# Mutating a minibinder against the molybdopterin synthase sulfur carrier subunit

The target was the molybdopterin synthase sulfur carrier subunit from Solimonas.

Target sequence: MQITFEFWGALRRAAGGDERTLALPAGAGSIGDALEALADAIPALGEYLETTAVAQGDRLLLRTEELEDGMRLALLPPVAGG

Starting binder: QNPDREEFLYPAKLNPGASEEDVKEIFGRLRRVVQSTAKNHPDKKVIANFIENEKTGIYIAHVILERQ

A model of the two together, with the target as the first chain:
Amino acid sequence: MQITFEFWGALRRAAGGDERTLALPAGAGSIGDALEALADAIPALGEYLETTAVAQGDRLLLRTEELEDGMRLALLPPVAGG
Amino acid sequence: QNPDREEFLYPAKLNPGASEEDVKEIFGRLRRVVQSTAKNHPDKKVIANFIENEKTGIYIAHVILERQ
Repeated sequence: MQITFEFWGALRRAAGGDERTLALPAGAGSIGDALEALADAIPALGEYLETTAVAQGDRLLLRTEELEDGMRLALLPPVAGG
Repeated sequence: QNPDREEFLYPAKLNPGASEEDVKEIFGRLRRVVQSTAKNHPDKKVIANFIENEKTGIYIAHVILERQ
């Protein structure tokens, strides 16, 4: 299963780019699972992901929603100066 | 913890080093997806409040997302 993450704000700098595609393990089932895999792949993002809103296209997603192959997930973190 | 409810708080006052352009981009996208989710996805309830004050640098967004 492949998921693309779009990085907004401070996430772009922490991730070193505008987006990242990951191949997720078999059995990844939720948006939350995708975020855990992202934090494992790019540890610098971990502190941001607990408070980040997740959007697919024009809708917000809950962490408990079902992950689907080929999703593009926009990550919209809080923007604190610091 | 309610697995059908998430709450996002964006309590930002722009400090030295914070990017106002990043804040405006994120708030703009957030406004659009909040509006579209509320309008087009009736399985979800969205409650949102935004404060955007360029004079003071105070940018606050509070978003509650629930599955109905």

All structures and outcomes here were computed from predicted interfaces, not measured.

## Glu6→Asp and Thr37→Leu

Per the model, binding after Glu6→Asp and Thr37→Leu moved sharply downward from the starting design. Glu6, on the binder's first strand, had rested against target Leu62 and Arg63, making both a salt bridge and a backbone hydrogen bond with the arginine. Thr37, on the binder's helix, had hydrogen-bonded to the backbone of target Leu60.

The variant could not be placed reliably, so its contacts are unknown. Aspartate has less reach and leucine has no hydroxyl, so either could have been responsible.

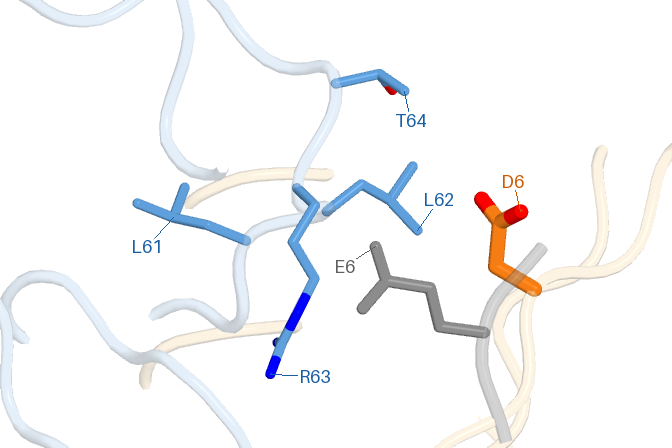
Glu6→Asp laid onto the earlier pose near target Leu62 and Arg63, with the old side chain gray, the new one orange and target residues blue. These views use one predicted model apiece and draw its polar contacts as dashes; the discussion ignores those that don't recur across predictions.

## Glu6→Trp and Glu25→Phe

With Glu6→Trp and Glu25→Phe, predicted binding deteriorated relative to the current lead, still the starting design. Trp6 lay against target Thr52, Ala53 and Arg63 but made neither of glutamate's polar bonds. On the helix, Phe25 kept contact with target Trp8 but gave up the salt bridge to Arg12, and binder Arg29 lost touch with Trp8. Aromatic bulk apparently did not make up for the lost charge pairs.

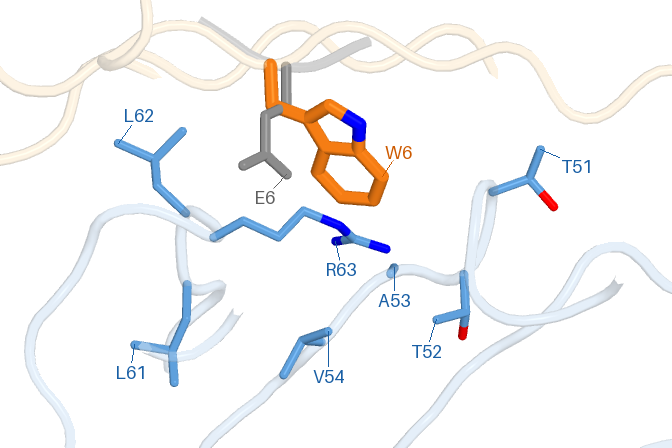
Glu6→Trp with target Thr52, Ala53, Leu62 and Arg63.

## Phe8→Gly and Arg67→His

The Phe8→Gly and Arg67→His variant, modelled with the target, seemed a far weaker binder than the current lead. Phe8, on the first strand, had covered target Thr52 and Ala53, while Arg67, on the third, had leaned on target Leu62. No dependable complex emerged. Removing the phenyl ring plausibly left a gap and loosened the strand, though histidine may have contributed too.

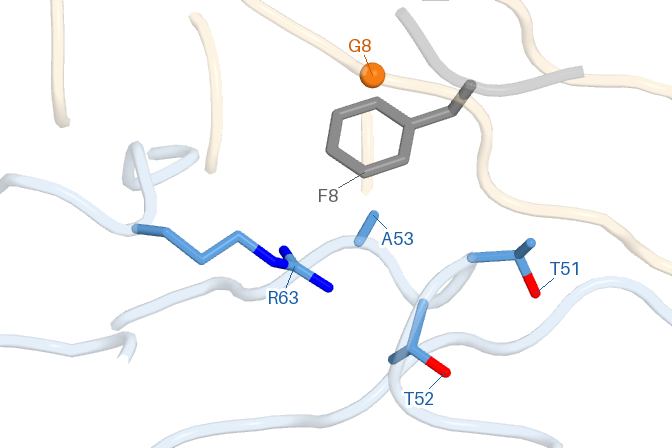
Phe8→Gly laid onto the earlier pose, with target Thr51, Thr52, Ala53 and Arg63.

## Asp4→Gly and Lys13→Asp

After Asp4→Gly and Lys13→Asp, modelled binding rose above that of the current lead, and both mutations were carried forward. Binder loop position 4 only grazed target Leu62 before and after, and strand position 13 had no lasting target contact in either form.

Elsewhere, binder Tyr10 gained a hydrogen bond to the backbone of target Ala53, while binder His41 lost one to target Asp58. These contacts do not clearly explain the gain.

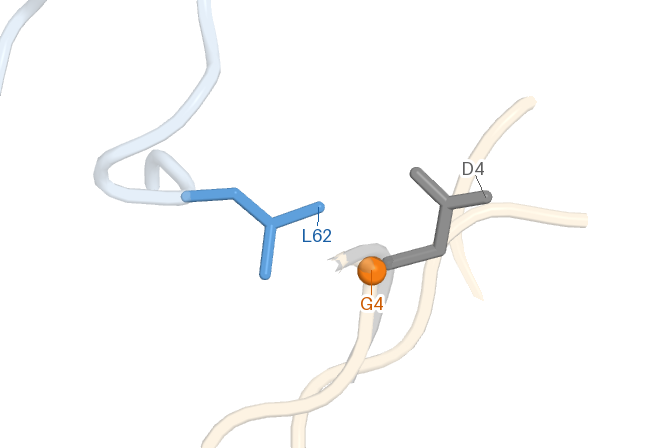
Asp4→Gly beside target Leu62.

## Ile26→Val and Arg67→Glu

For Ile26→Val with Arg67→Glu, predicted binding deteriorated greatly against the current lead. Helix residue Ile26 had nestled among target Trp8, Pro77 and Val79, and in this lead Arg67 hydrogen-bonded to target Thr64. The variant's position on the target was uncertain. Valine may have underfilled the hydrophobic patch, or the charge reversal at 67 may have disturbed the contact with Thr64.

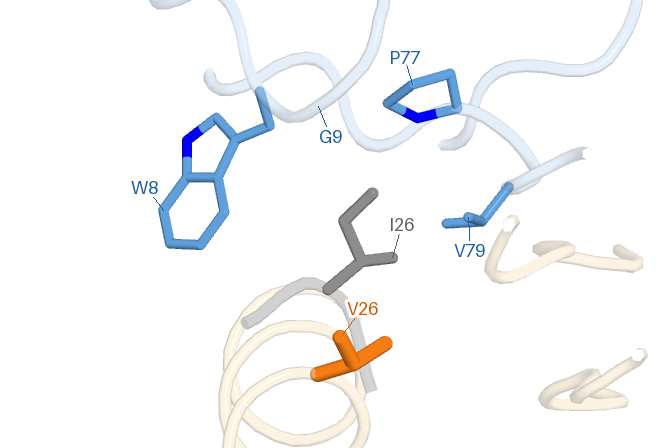
Ile26→Val laid onto the earlier pose, among target Trp8, Gly9, Pro77 and Val79.

## Glu6→Gln and Thr37→Ile

Modelled in complex, the Glu6→Gln and Thr37→Ile variant looked a much weaker binder than the current lead. It gave no trustworthy arrangement to inspect. Glutamine has glutamate's length but lacks the charge for a salt bridge to target Arg63. Isoleucine is branched like threonine but cannot supply the side-chain hydrogen bonding that had reached the backbone of target Asp58 and Leu60. Keeping the approximate shapes was apparently not enough.

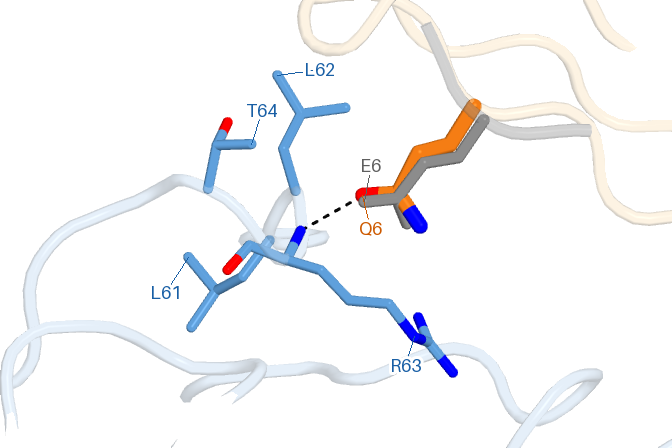
Glu6→Gln beside target Leu61, Leu62, Arg63 and Thr64.

## Tyr10→Phe and Pro16→Trp

Per the model, Tyr10→Phe and Pro16→Trp moved binding upward, and this variant replaced the current lead. Tyr10, on the first strand, had touched target Leu76, Pro77 and Pro78 and hydrogen-bonded to the backbone of Ala53 and Leu76. Phe10 kept only the proline contacts. In a binder loop, Trp16 brushed target Gly81, where Pro16 had made no consistent contact.

Aromatic rings sit well against prolines, and the result suggests that the hydroxyl was dispensable. The contacts do not reveal which mutation brought the gain.

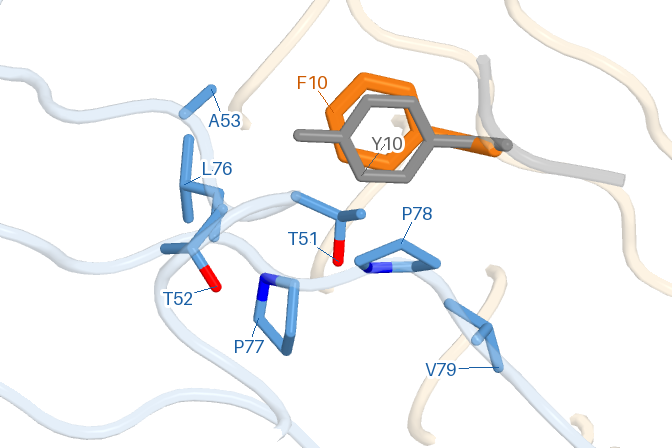
Tyr10→Phe with target Ala53, Leu76, Pro77 and Pro78.

## Phe10→Glu and Val46→Ile

With Phe10→Glu and Val46→Ile, computed binding fell far below that of the current lead. Glu10 left target Pro77 and Pro78 without finding another stable partner, and the binder shifted. Ile46, on the second strand, pressed on target Leu60, which valine had only skimmed, and binder Thr37 also settled against it. However, binder Glu6 lost its packing against target Leu62 and Arg63 and its backbone hydrogen bond. A carboxylate was probably a poor replacement for a ring on the nonpolar prolines.

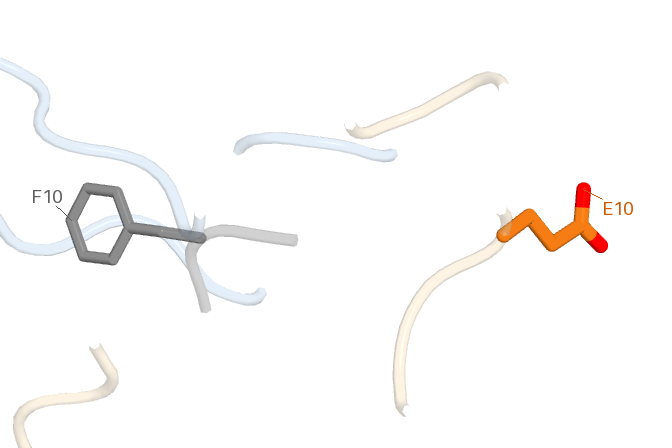
Phe10→Glu, with the old binder laid onto the new pose and no target residue near enough to draw.

## Phe10→Leu and Ile26→His

The Phe10→Leu and Ile26→His variant appeared, in the model, to bind far more weakly than the current lead. Leu10 lost the prolines and made only glancing contact with target Ala53, Leu60 and Leu76. His26 held none of isoleucine's contacts with target Trp8, Pro77 and Val79.

Binder Val23 also left target Val79, and binder Glu25 lost its salt bridge to target Arg12, although Thr37 gained packing against target Leu60. Changing both residues that met Pro77 seems to have loosened this side of the interface.

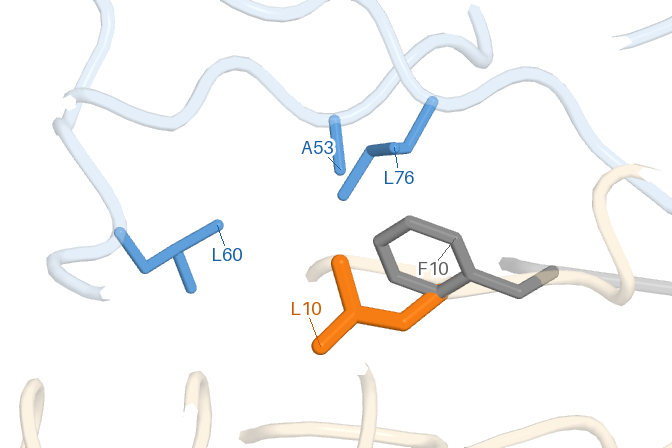
Phe10→Leu near target Ala53, Leu60 and Leu76, with the old binder laid onto the new pose.

## Glu6→Leu and Asp22→Glu

After Glu6→Leu and Asp22→Glu, modelled binding dropped steeply from the current lead. Leu6 scarcely reached target Leu61, Leu62 and Arg63 and made no polar bonds. On the helix, Glu22 preserved aspartate's contact with target Gly9 and its salt bridge to Arg13. Binder Pro3 gained packing against target Thr64, while binder Leu30 lost target Leu76. Position 6 is the likelier cause, since its contacts changed more.

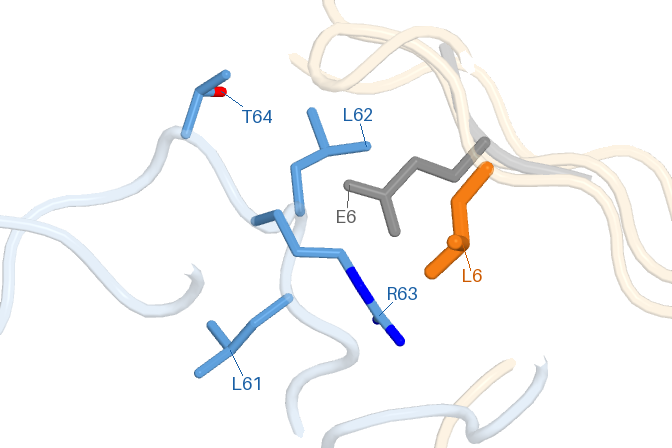
Glu6→Leu next to target Leu61, Leu62, Arg63 and Thr64.

## Glu6→Lys and Leu65→Phe

For Glu6→Lys with Leu65→Phe, predicted binding deteriorated severely relative to the current lead. Leu65, on the binder's third strand, had fitted against target Leu60, Leu61 and Leu62. The model settled on no convincing placement for the variant. Lysine may have repelled target Arg63, glutamate's former partner, and phenylalanine may have crowded the leucines.

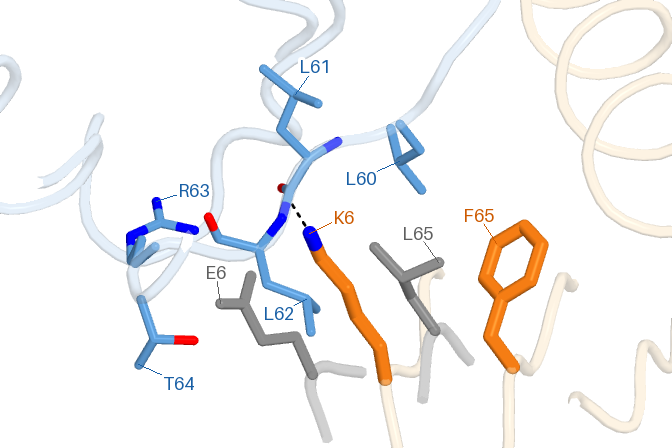
Glu6→Lys and Leu65→Phe along the target stretch from Leu60 to Thr64.

## Trp16→Gln and Arg29→Lys

The Trp16→Gln and Arg29→Lys variant, modelled with the target, seemed a stronger binder than the current lead and took its place. Where Trp16 had merely brushed target Gly81, Gln16 formed a backbone-to-backbone hydrogen bond with Gly82, the target's last residue. On the helix, Lys29 reproduced arginine's packing against target Trp8 and Leu76 and its hydrogen bond to the backbone of Gly57.

The new bond is a plausible explanation, perhaps allowed by a less bulky loop residue, but neither mutation was tested alone.

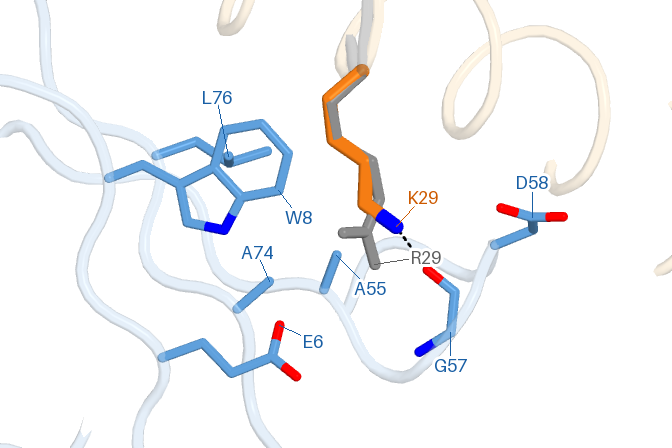
Arg29→Lys with target Trp8, Gly57, Asp58 and Leu76.

## Ser19→Thr and Glu25→Phe

Per the model, binding after Ser19→Thr and Glu25→Phe sank far below that of the current lead. Loop residue Thr19 lost serine's faint contact with target Val79. Phe25 hardly touched target Trp8 and could not replace the salt bridge to Arg12. Binder Asp22 also came away from target Gly9, and binder Ile26 from target Pro77. As in the earlier Phe25 variant, the result suggests that an acid suits this spot better than a ring.

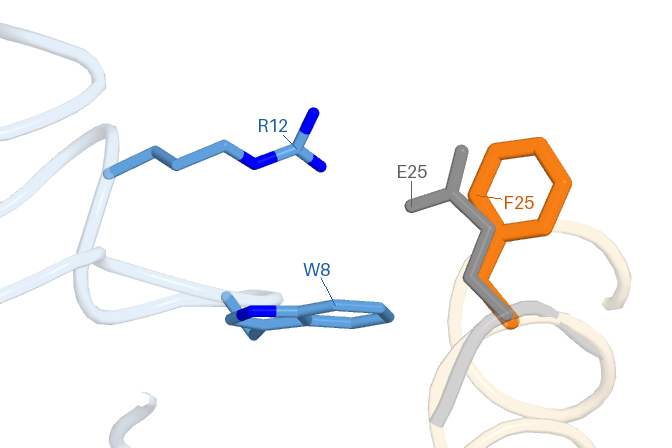
Glu25→Phe with target Trp8 and Arg12.

## Glu6→Val and His41→Ser

With Glu6→Val and His41→Ser, computed binding was much worse than for the current lead. Val6 still touched target Leu62 but lost every interaction with Arg63. Loop residue Ser41 hydrogen-bonded to target Arg59, which histidine had rested against. Binder Phe10 and Thr37 gained packing against target Leu76 and Leu60, respectively. Those additions apparently could not offset letting go of Arg63.

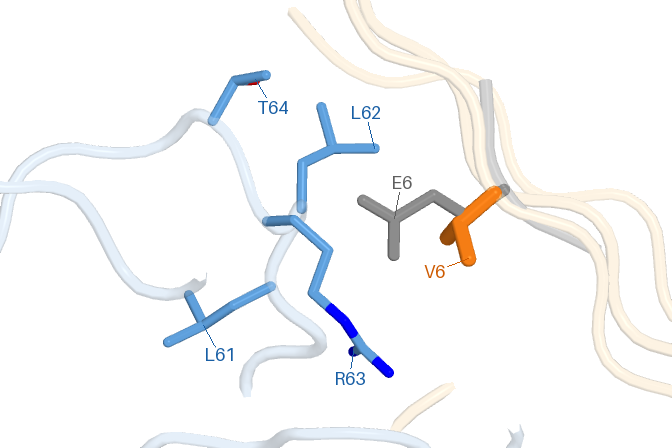
Glu6→Val alongside target Leu61, Leu62, Arg63 and Thr64.

## Phe8→Met and Lys44→Asn

The modelled Phe8→Met and Lys44→Asn variant looked a far weaker binder than the current lead. Phe8 had spanned target Thr51, Thr52 and Ala53, whereas Met8 reached only Ala53. Lys44, on the second strand, had touched target Leu62, hydrogen-bonded to the backbone of Leu60 and formed a salt bridge with target Glu65. The shorter Asn44 just grazed target Arg59, and binder Arg67 lost its bond to target Thr64.

Like-charge pairings disappeared between binder Lys44 and target Arg59, and between binder Asp43 and target Glu65, but the lost contacts seem to have mattered more.

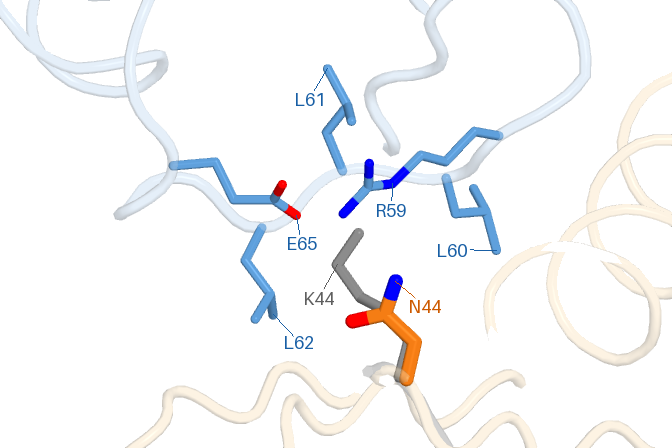
Lys44→Asn with target Arg59, Leu60, Leu62 and Glu65.

## Phe10→Tyr and Ile26→His

After Phe10→Tyr and Ile26→His, predicted binding moved sharply downward from the current lead. Tyr10 kept the proline contacts and regained its hydrogen bonds to the backbone of target Ala53 and Leu76. His26 touched target Leu76, Pro77 and Val79 and bonded to the Pro77 backbone, but lost Trp8. Binder Asp22 lost both its contact with target Gly9 and its salt bridge to Arg13.

Tyrosine had been tolerated in earlier leads, so suspicion falls more on placing polar histidine in a hydrophobic patch.

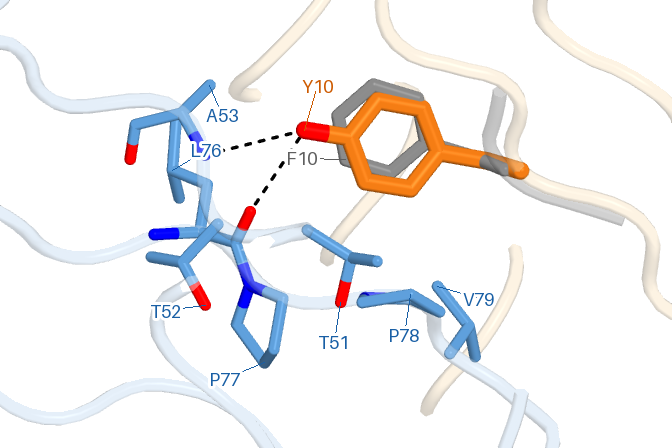
Phe10→Tyr with target Ala53, Leu76, Pro77 and Pro78.

## The resulting design and what the target wants

The best design carried Asp4→Gly, Tyr10→Phe, Lys13→Asp, Pro16→Gln (by way of tryptophan) and Arg29→Lys. It was predicted to bind far better than the starting design, and its interface was modelled with confidence.

Final binder: QNPGREEFLFPADLNQGASEEDVKEIFGKLRRVVQSTAKNHPDKKVIANFIENEKTGIYIAHVILERQ

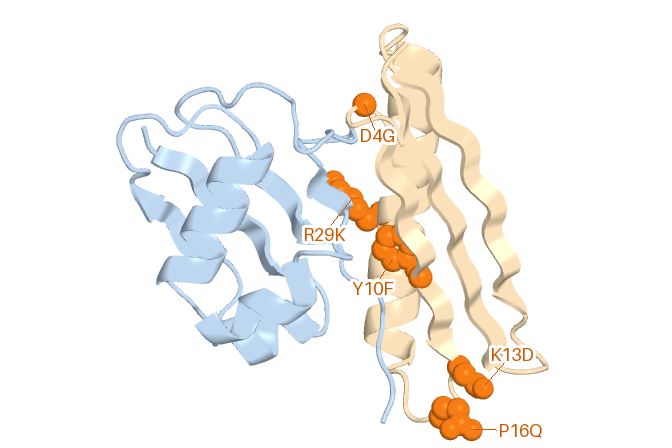
The final complex, with the target pale blue, the binder pale orange and side chains that differ from the start as orange spheres.

Mutations always came in pairs, so preferences at single positions are inferences. The predictions favored aromatic rings at binder positions 8 and 10, with Phe8 over target Thr51 to Ala53 and Phe10 on target Pro77 and Pro78. They also favored aliphatic side chains, with Ile26 among target Trp8, Pro77 and Val79, and Leu65 against target Leu60 to Leu62.

Around that packing, they favored complementary charges: binder Glu6, Asp22 and Glu25 facing target Arg63, Arg13 and Arg12, respectively, and binder Lys44 facing target Glu65. Every variant that replaced Glu6 fared worse. Exposed target backbone was met by the hydroxyl of binder Thr37, a long basic side chain at 29 and the main chain of Gln16.

The predictions argued against trading salt bridges for hydrophobic bulk, removing the rings at 8 or 10, putting a smaller or polar residue at 26, or making 37 nonpolar. New hydrogen bonds did not rescue variants that gave up established packing and charge pairs.